A protein surface that exposes aromatic rings among charged and polar side chains poses a double problem: a partner has to cover the rings without stranding the polar groups around them. The target here, a cold-shock domain (CSD) protein, presented such a surface to a nanobody. All structures and changes in binding below were predicted by computation, and none was measured.

Target sequence: MAVQGTVKWFNAEKGFGFISPDNGGADVFVHYSEIQSNGYRTLEENQRVEFEIGQGQKGPQAQAVRPL

Starting nanobody: QVQLVESGGGSVQAGGSLRLSCAASGYISSDFLFGWFRQAPGKEREGVAALDVDDGKTYYADSVKGRFTVSLDNAKNTVYLQMNSLKPEDTALYYCAAIDLSSYDPRKREYDFYWGQGTQVTVSA

Residues are numbered sequentially along each chain, not by an antibody scheme. Every swap was made in the binder, on the running best at the time.

The first mutant was S103R, at a CDR3 serine with no steady contact with the target. Predicted binding stayed where it was. The arginine found no lasting partner either, so the added charge probably had nothing to act on. The starting design remained the running best.

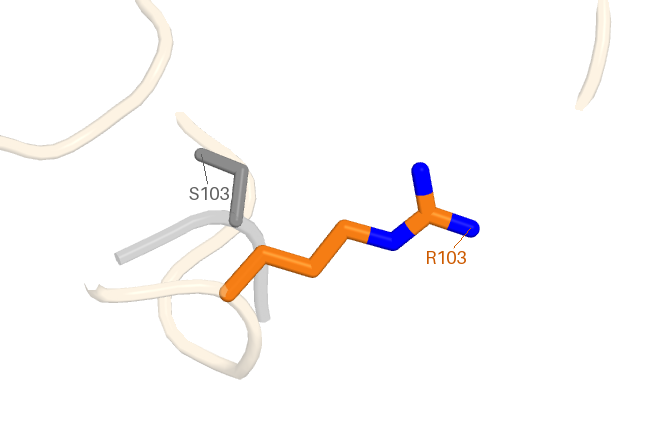
S103R, with no target residue near enough to draw; close-ups show the old side chain in gray, the new one in orange and target residues in blue. These views use one predicted model apiece and draw its polar contacts as dashes; the text follows the consensus of the predictions, so the two can differ.

D52E lengthened a CDR2 aspartate that lay against the target's Lys14 and formed a salt bridge with it. The modelled interface became stronger. Glu52 kept the bridge, added a hydrogen bond to the target's Asn11 and packed against its Phe16. The extra methylene apparently let the same charge reach more partners. D52E was carried forward.

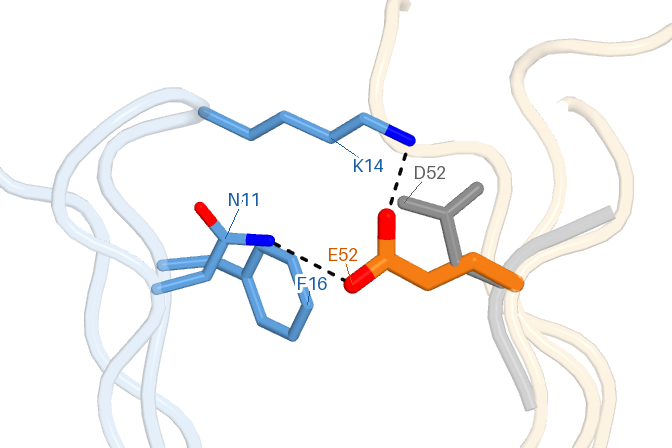
D52E with the target's Asn11, Lys14 and Phe16.

Y104F removed the hydroxyl from a CDR3 tyrosine that rested on the target's His31 and hydrogen-bonded to its Glu34. The mutant was predicted to bind like the running best and was not kept. The ring stayed on His31 without the hydrogen bond, which seemed dispensable in this background.

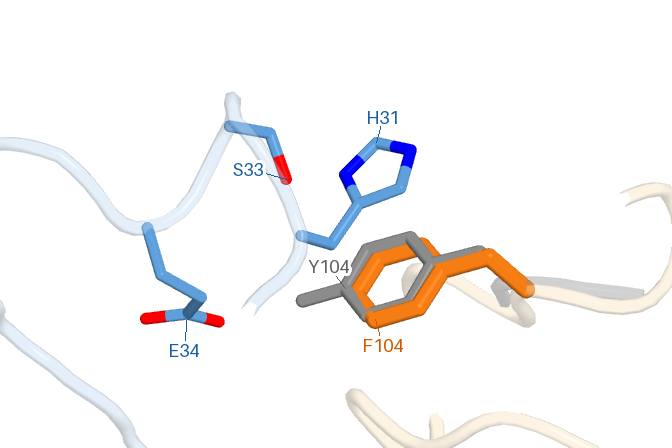
Y104F with the target's His31, Ser33 and Glu34.

F113N put a small amide in place of a CDR3 ring that touched the target's Phe29 and Gln61. Computed binding held steady, and the swap was set aside. Asn113 traded that packing for a hydrogen bond to the backbone of the target's Lys58, while the binder's Glu110 met Gln61. The gains may have offset the loss.

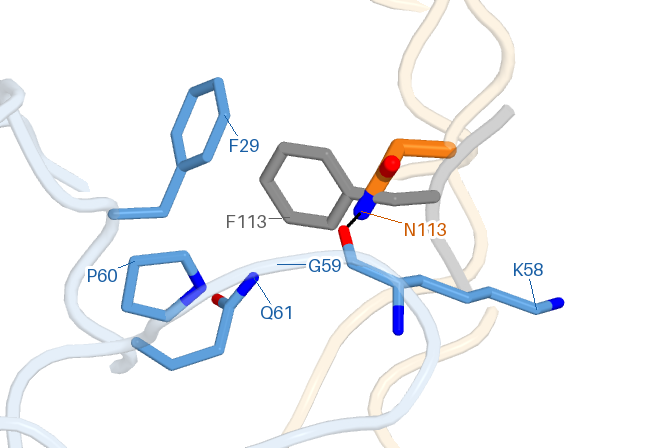
F113N with the target's Phe29, Lys58, Gly59, Pro60 and Gln61.

L33E placed a charge in CDR1, where leucine lay against the target's Phe16 and Phe29. The predicted interface became weaker, and the swap was dropped. The binder no longer settled into a reliable pose, so no new contacts could be read. A carboxylate is costly to strip of water and would probably be poorly compensated against these rings.

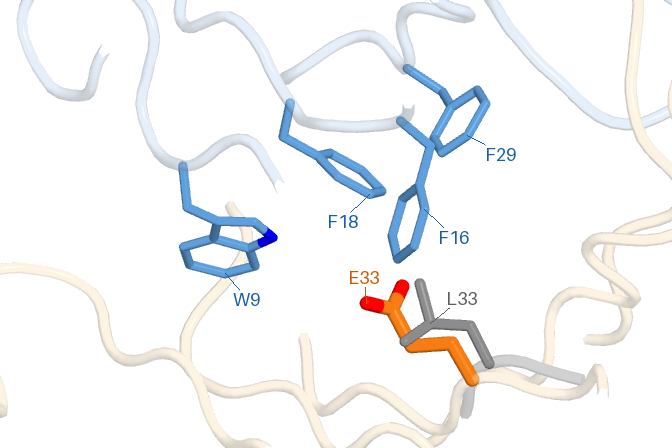
L33E with the target's Trp9, Phe16, Phe18 and Phe29.

F113L returned to the ring that touched the target's Phe29 and Gln61. The mutant was expected to bind about as well as the running best, which stood. Leucine held both contacts and also reached the target's Lys58, suggesting that aromaticity was not required here.

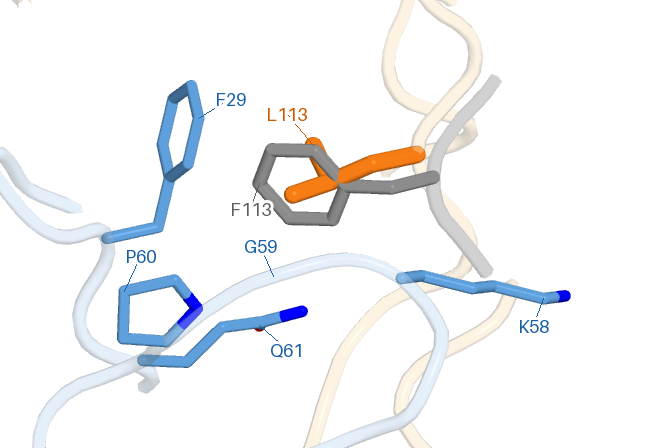
F113L with the target's Phe29, Lys58, Gly59, Pro60 and Gln61.

A50I enlarged a CDR2 alanine that only grazed the target's Trp9. Predicted binding got better. Ile50 packed against both Trp9 and the target's Phe18, probably filling space that a methyl group had left open. Elsewhere, the binder's Asp55 gained a salt bridge to the target's Lys14, and its Tyr111 regained a hydrogen bond to His31. A50I joined D52E in the running best.

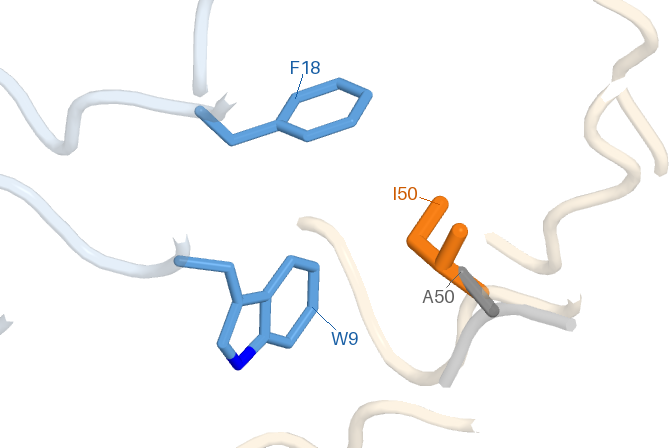
A50I with the target's Trp9 and Phe18.

Y111W replaced a CDR3 tyrosine that packed on the target's Phe29 and His31, hydrogen-bonded to His31 and made a backbone hydrogen bond to Gln61. The modelled interface became neither stronger nor weaker. Tryptophan kept the packing but lost the hydrogen bonds, while the binder's Glu110 bonded to the backbone of the target's Gln57. The larger ring offered no evident advantage, and tyrosine stayed.

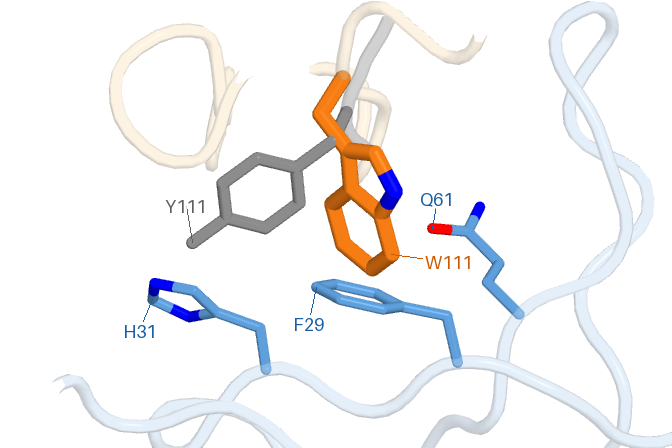
Y111W with the target's Phe29, His31 and Gln61.

D54S removed a CDR2 charge that formed a salt bridge with the target's Lys14. In the prediction, the mutant matched the running best and did not replace it. Serine hydrogen-bonded to the same lysine. With the binder's Glu52 and Asp55 also serving Lys14, a neutral polar group was probably enough.

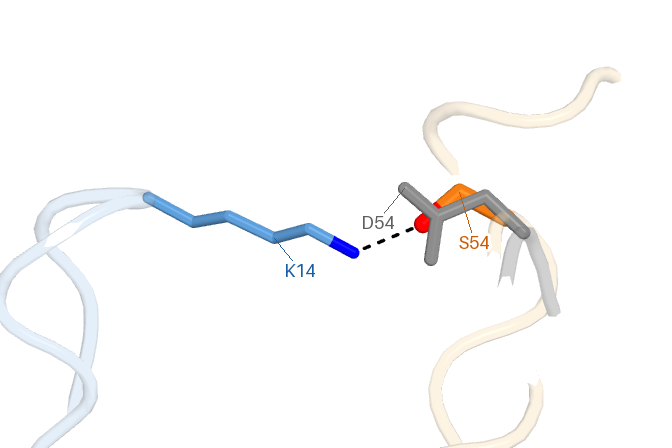
D54S with the target's Lys14.

Y59I exchanged a CDR2 tyrosine that lay against the target's Trp9 and Phe16 and hydrogen-bonded to its Asn11. Computed binding got worse, so tyrosine was retained. Isoleucine touched only Trp9. The binder's Ile50 picked up Phe16, but that apparently did not make up for a side chain that could both span the rings and bond to Asn11.

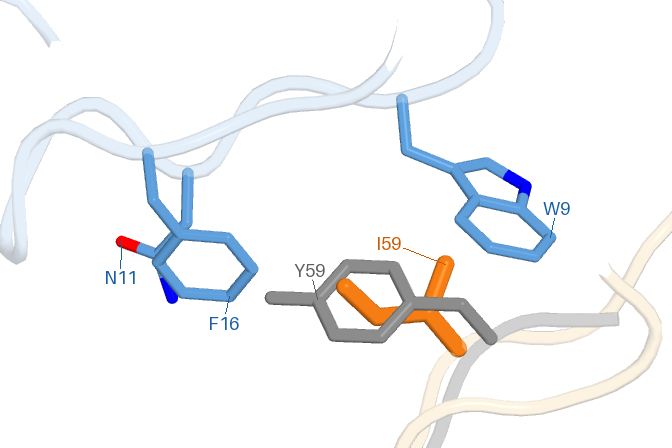
Y59I with the target's Trp9, Asn11 and Phe16.

L33P altered the CDR1 leucine, which in this background touched the target's Phe16. The predicted interface became far weaker, and the swap was discarded. Proline still touched Phe16, but CDR2 contacts changed: the binder's Tyr59 left Phe16, and its Asp55 lost the bridge to Lys14 and sat near the target's like-charged Glu13. Proline's short, constrained ring may have disturbed how the neighbouring loops were seated.

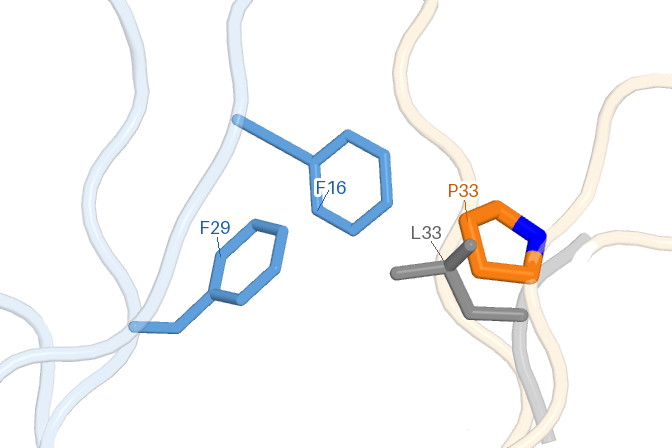
L33P with the target's Phe16 and Phe29.

L101G deleted a CDR3 side chain that packed against the target's Phe16 and Phe29. The mutant was predicted to bind worse than the running best and was dropped. Glycine only brushed those rings and His31. The binder's Ile50 also lost the target's Phe18, and its Tyr59 lost Phe16. The leucine probably both covered the aromatic surface and steadied the packing around it.

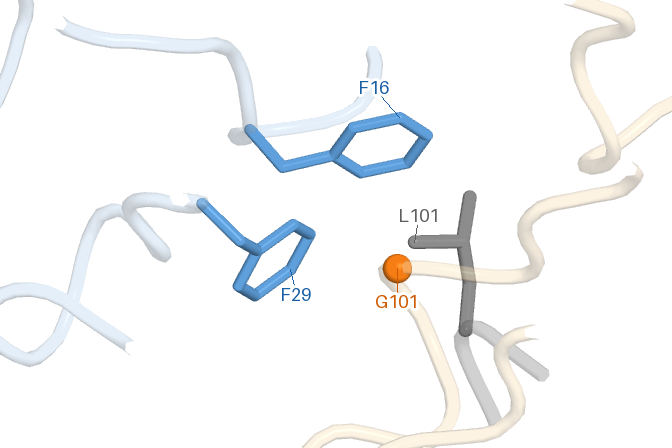
L101G with the target's Phe16 and Phe29.

F113L was then tried with Ile50 present, where the phenylalanine touched the target's Phe29, Lys58 and Gln61. Modelled binding again stayed level, and the running best was unchanged. This time leucine touched only Gln61. Together with the asparagine result, that suggested little depended on the exact packing at this position.

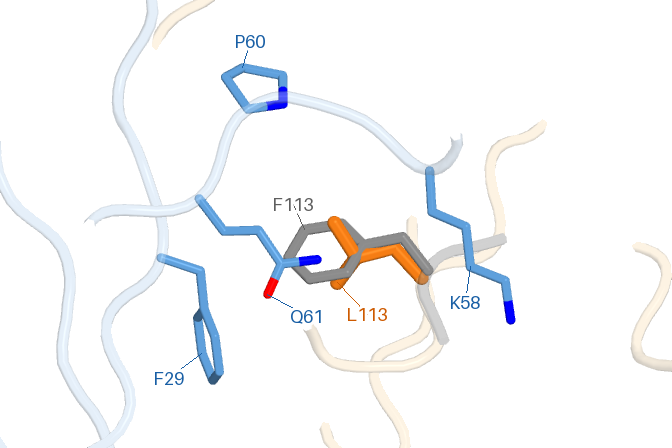
F113L with the target's Phe29, Lys58, Pro60 and Gln61.

Y111E put an acid in place of the tyrosine that packed on the target's Phe29 and His31 and hydrogen-bonded to His31 and Gln61. The predicted interface became stronger. Glu111 kept the Phe29 contact and the backbone bond to Gln61 but let go of His31, while the binder's Tyr104 settled against His31 and the target's Ser33. Removing a bulky ring may have made room for Tyr104, though glutamate's own contacts did not explain the gain. Y111E was carried forward.

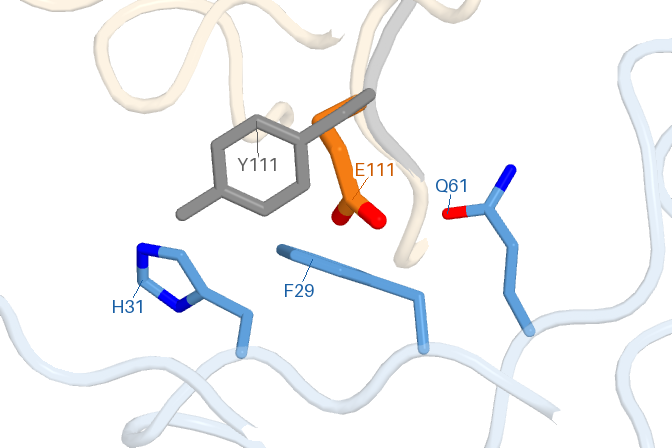
Y111E with the target's Phe29, His31 and Gln61.

Y104F was repeated in this background, where the tyrosine packed against the target's His31, Ser33 and Glu34 and hydrogen-bonded to Glu34. The mutant was expected to bind far worse than the running best and was not kept. Phenylalanine held only His31, and the pose shifted: the binder's framework Glu44 left the target's Gly25 and Ala26, and its Arg45 lost a backbone bond to Asp27. Since the same swap had been neutral earlier, the hydroxyl seemed to matter more once Tyr111 no longer shared the hold on this region.

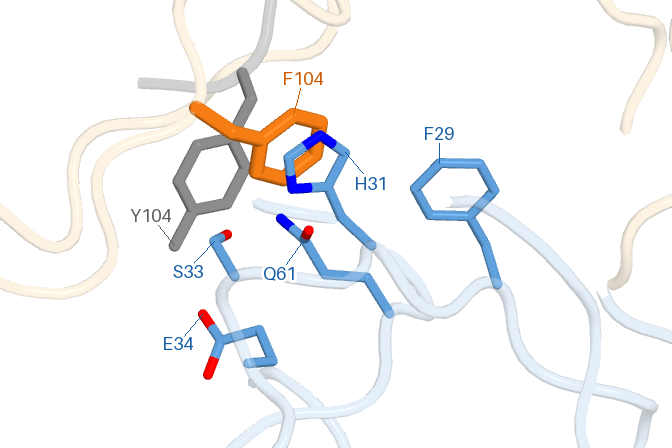
Y104F with the target's Phe29, His31, Ser33, Glu34 and Gln61.

I99F introduced a ring at a CDR3 isoleucine that touched the target's Phe29. Predicted binding was essentially unchanged, and isoleucine stayed. Phenylalanine touched the same residue and no other, while the binder's Arg109 and Glu111 lost backbone bonds to the target's Gln63 and Gln61, respectively. The added bulk seemed to be tolerated without being useful.

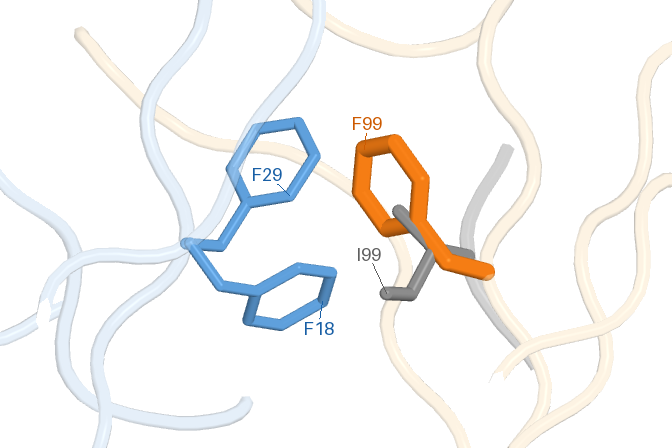
I99F with the target's Phe18 and Phe29.

L33Q replaced the CDR1 leucine on the target's Phe16 with a neutral amide. The computed interface became far weaker, and the swap was dropped. No dependable pose emerged. Charge alone was therefore unlikely to explain the glutamate result; with proline also unfavourable, the position appeared to need both leucine's nonpolar character and its shape.

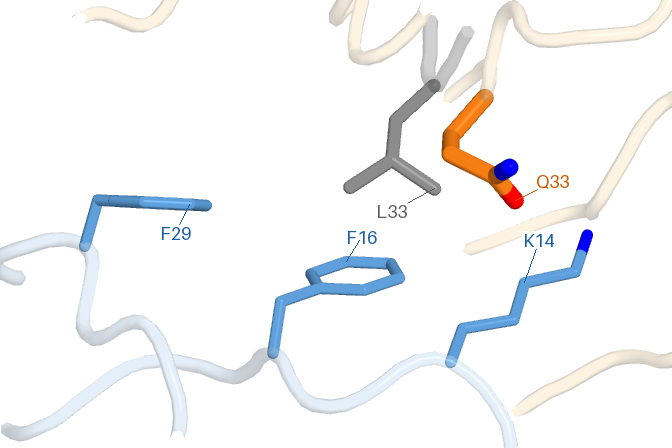
L33Q with the target's Lys14, Phe16 and Phe29.

The best design overall carried A50I/D52E/Y111E. It was predicted to bind far better than the starting nanobody, although its modelled interface was only moderately certain.

Final nanobody: QVQLVESGGGSVQAGGSLRLSCAASGYISSDFLFGWFRQAPGKEREGVAILEVDDGKTYYADSVKGRFTVSLDNAKNTVYLQMNSLKPEDTALYYCAAIDLSSYDPRKREEDFYWGQGTQVTVSA

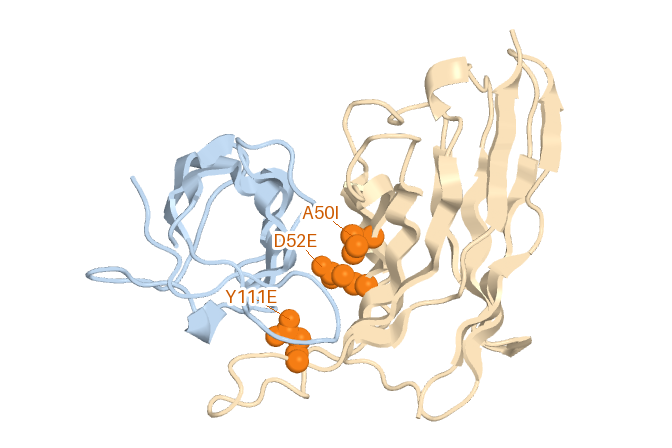
The final complex, with the target in pale blue, the binder in pale orange and the side chains that differ from the start as orange spheres.

The predictions favoured, above all, a well-fitted nonpolar cover for the target's Trp9, Phe16, Phe18 and Phe29. In the binder, that meant leucine at 33 and 101, isoleucine rather than alanine at 50, and tyrosine at 59, whose hydroxyl also reached the target's Asn11. At the polar rim, they favoured glutamate at binder position 52, long enough to engage both Lys14 and Asn11. They also favoured glutamate at 111 together with tyrosine at 104, which lay on the target's His31 and bonded to its Glu34. Binder positions 54, 99, 103 and 113 accepted the swaps tried without a predicted gain.

The changes to avoid, by these predictions, were polar residues or proline at binder position 33, removal of the side chain at 101, a shorter aliphatic residue at 59, and loss of the Tyr104 hydroxyl once Glu111 was in place.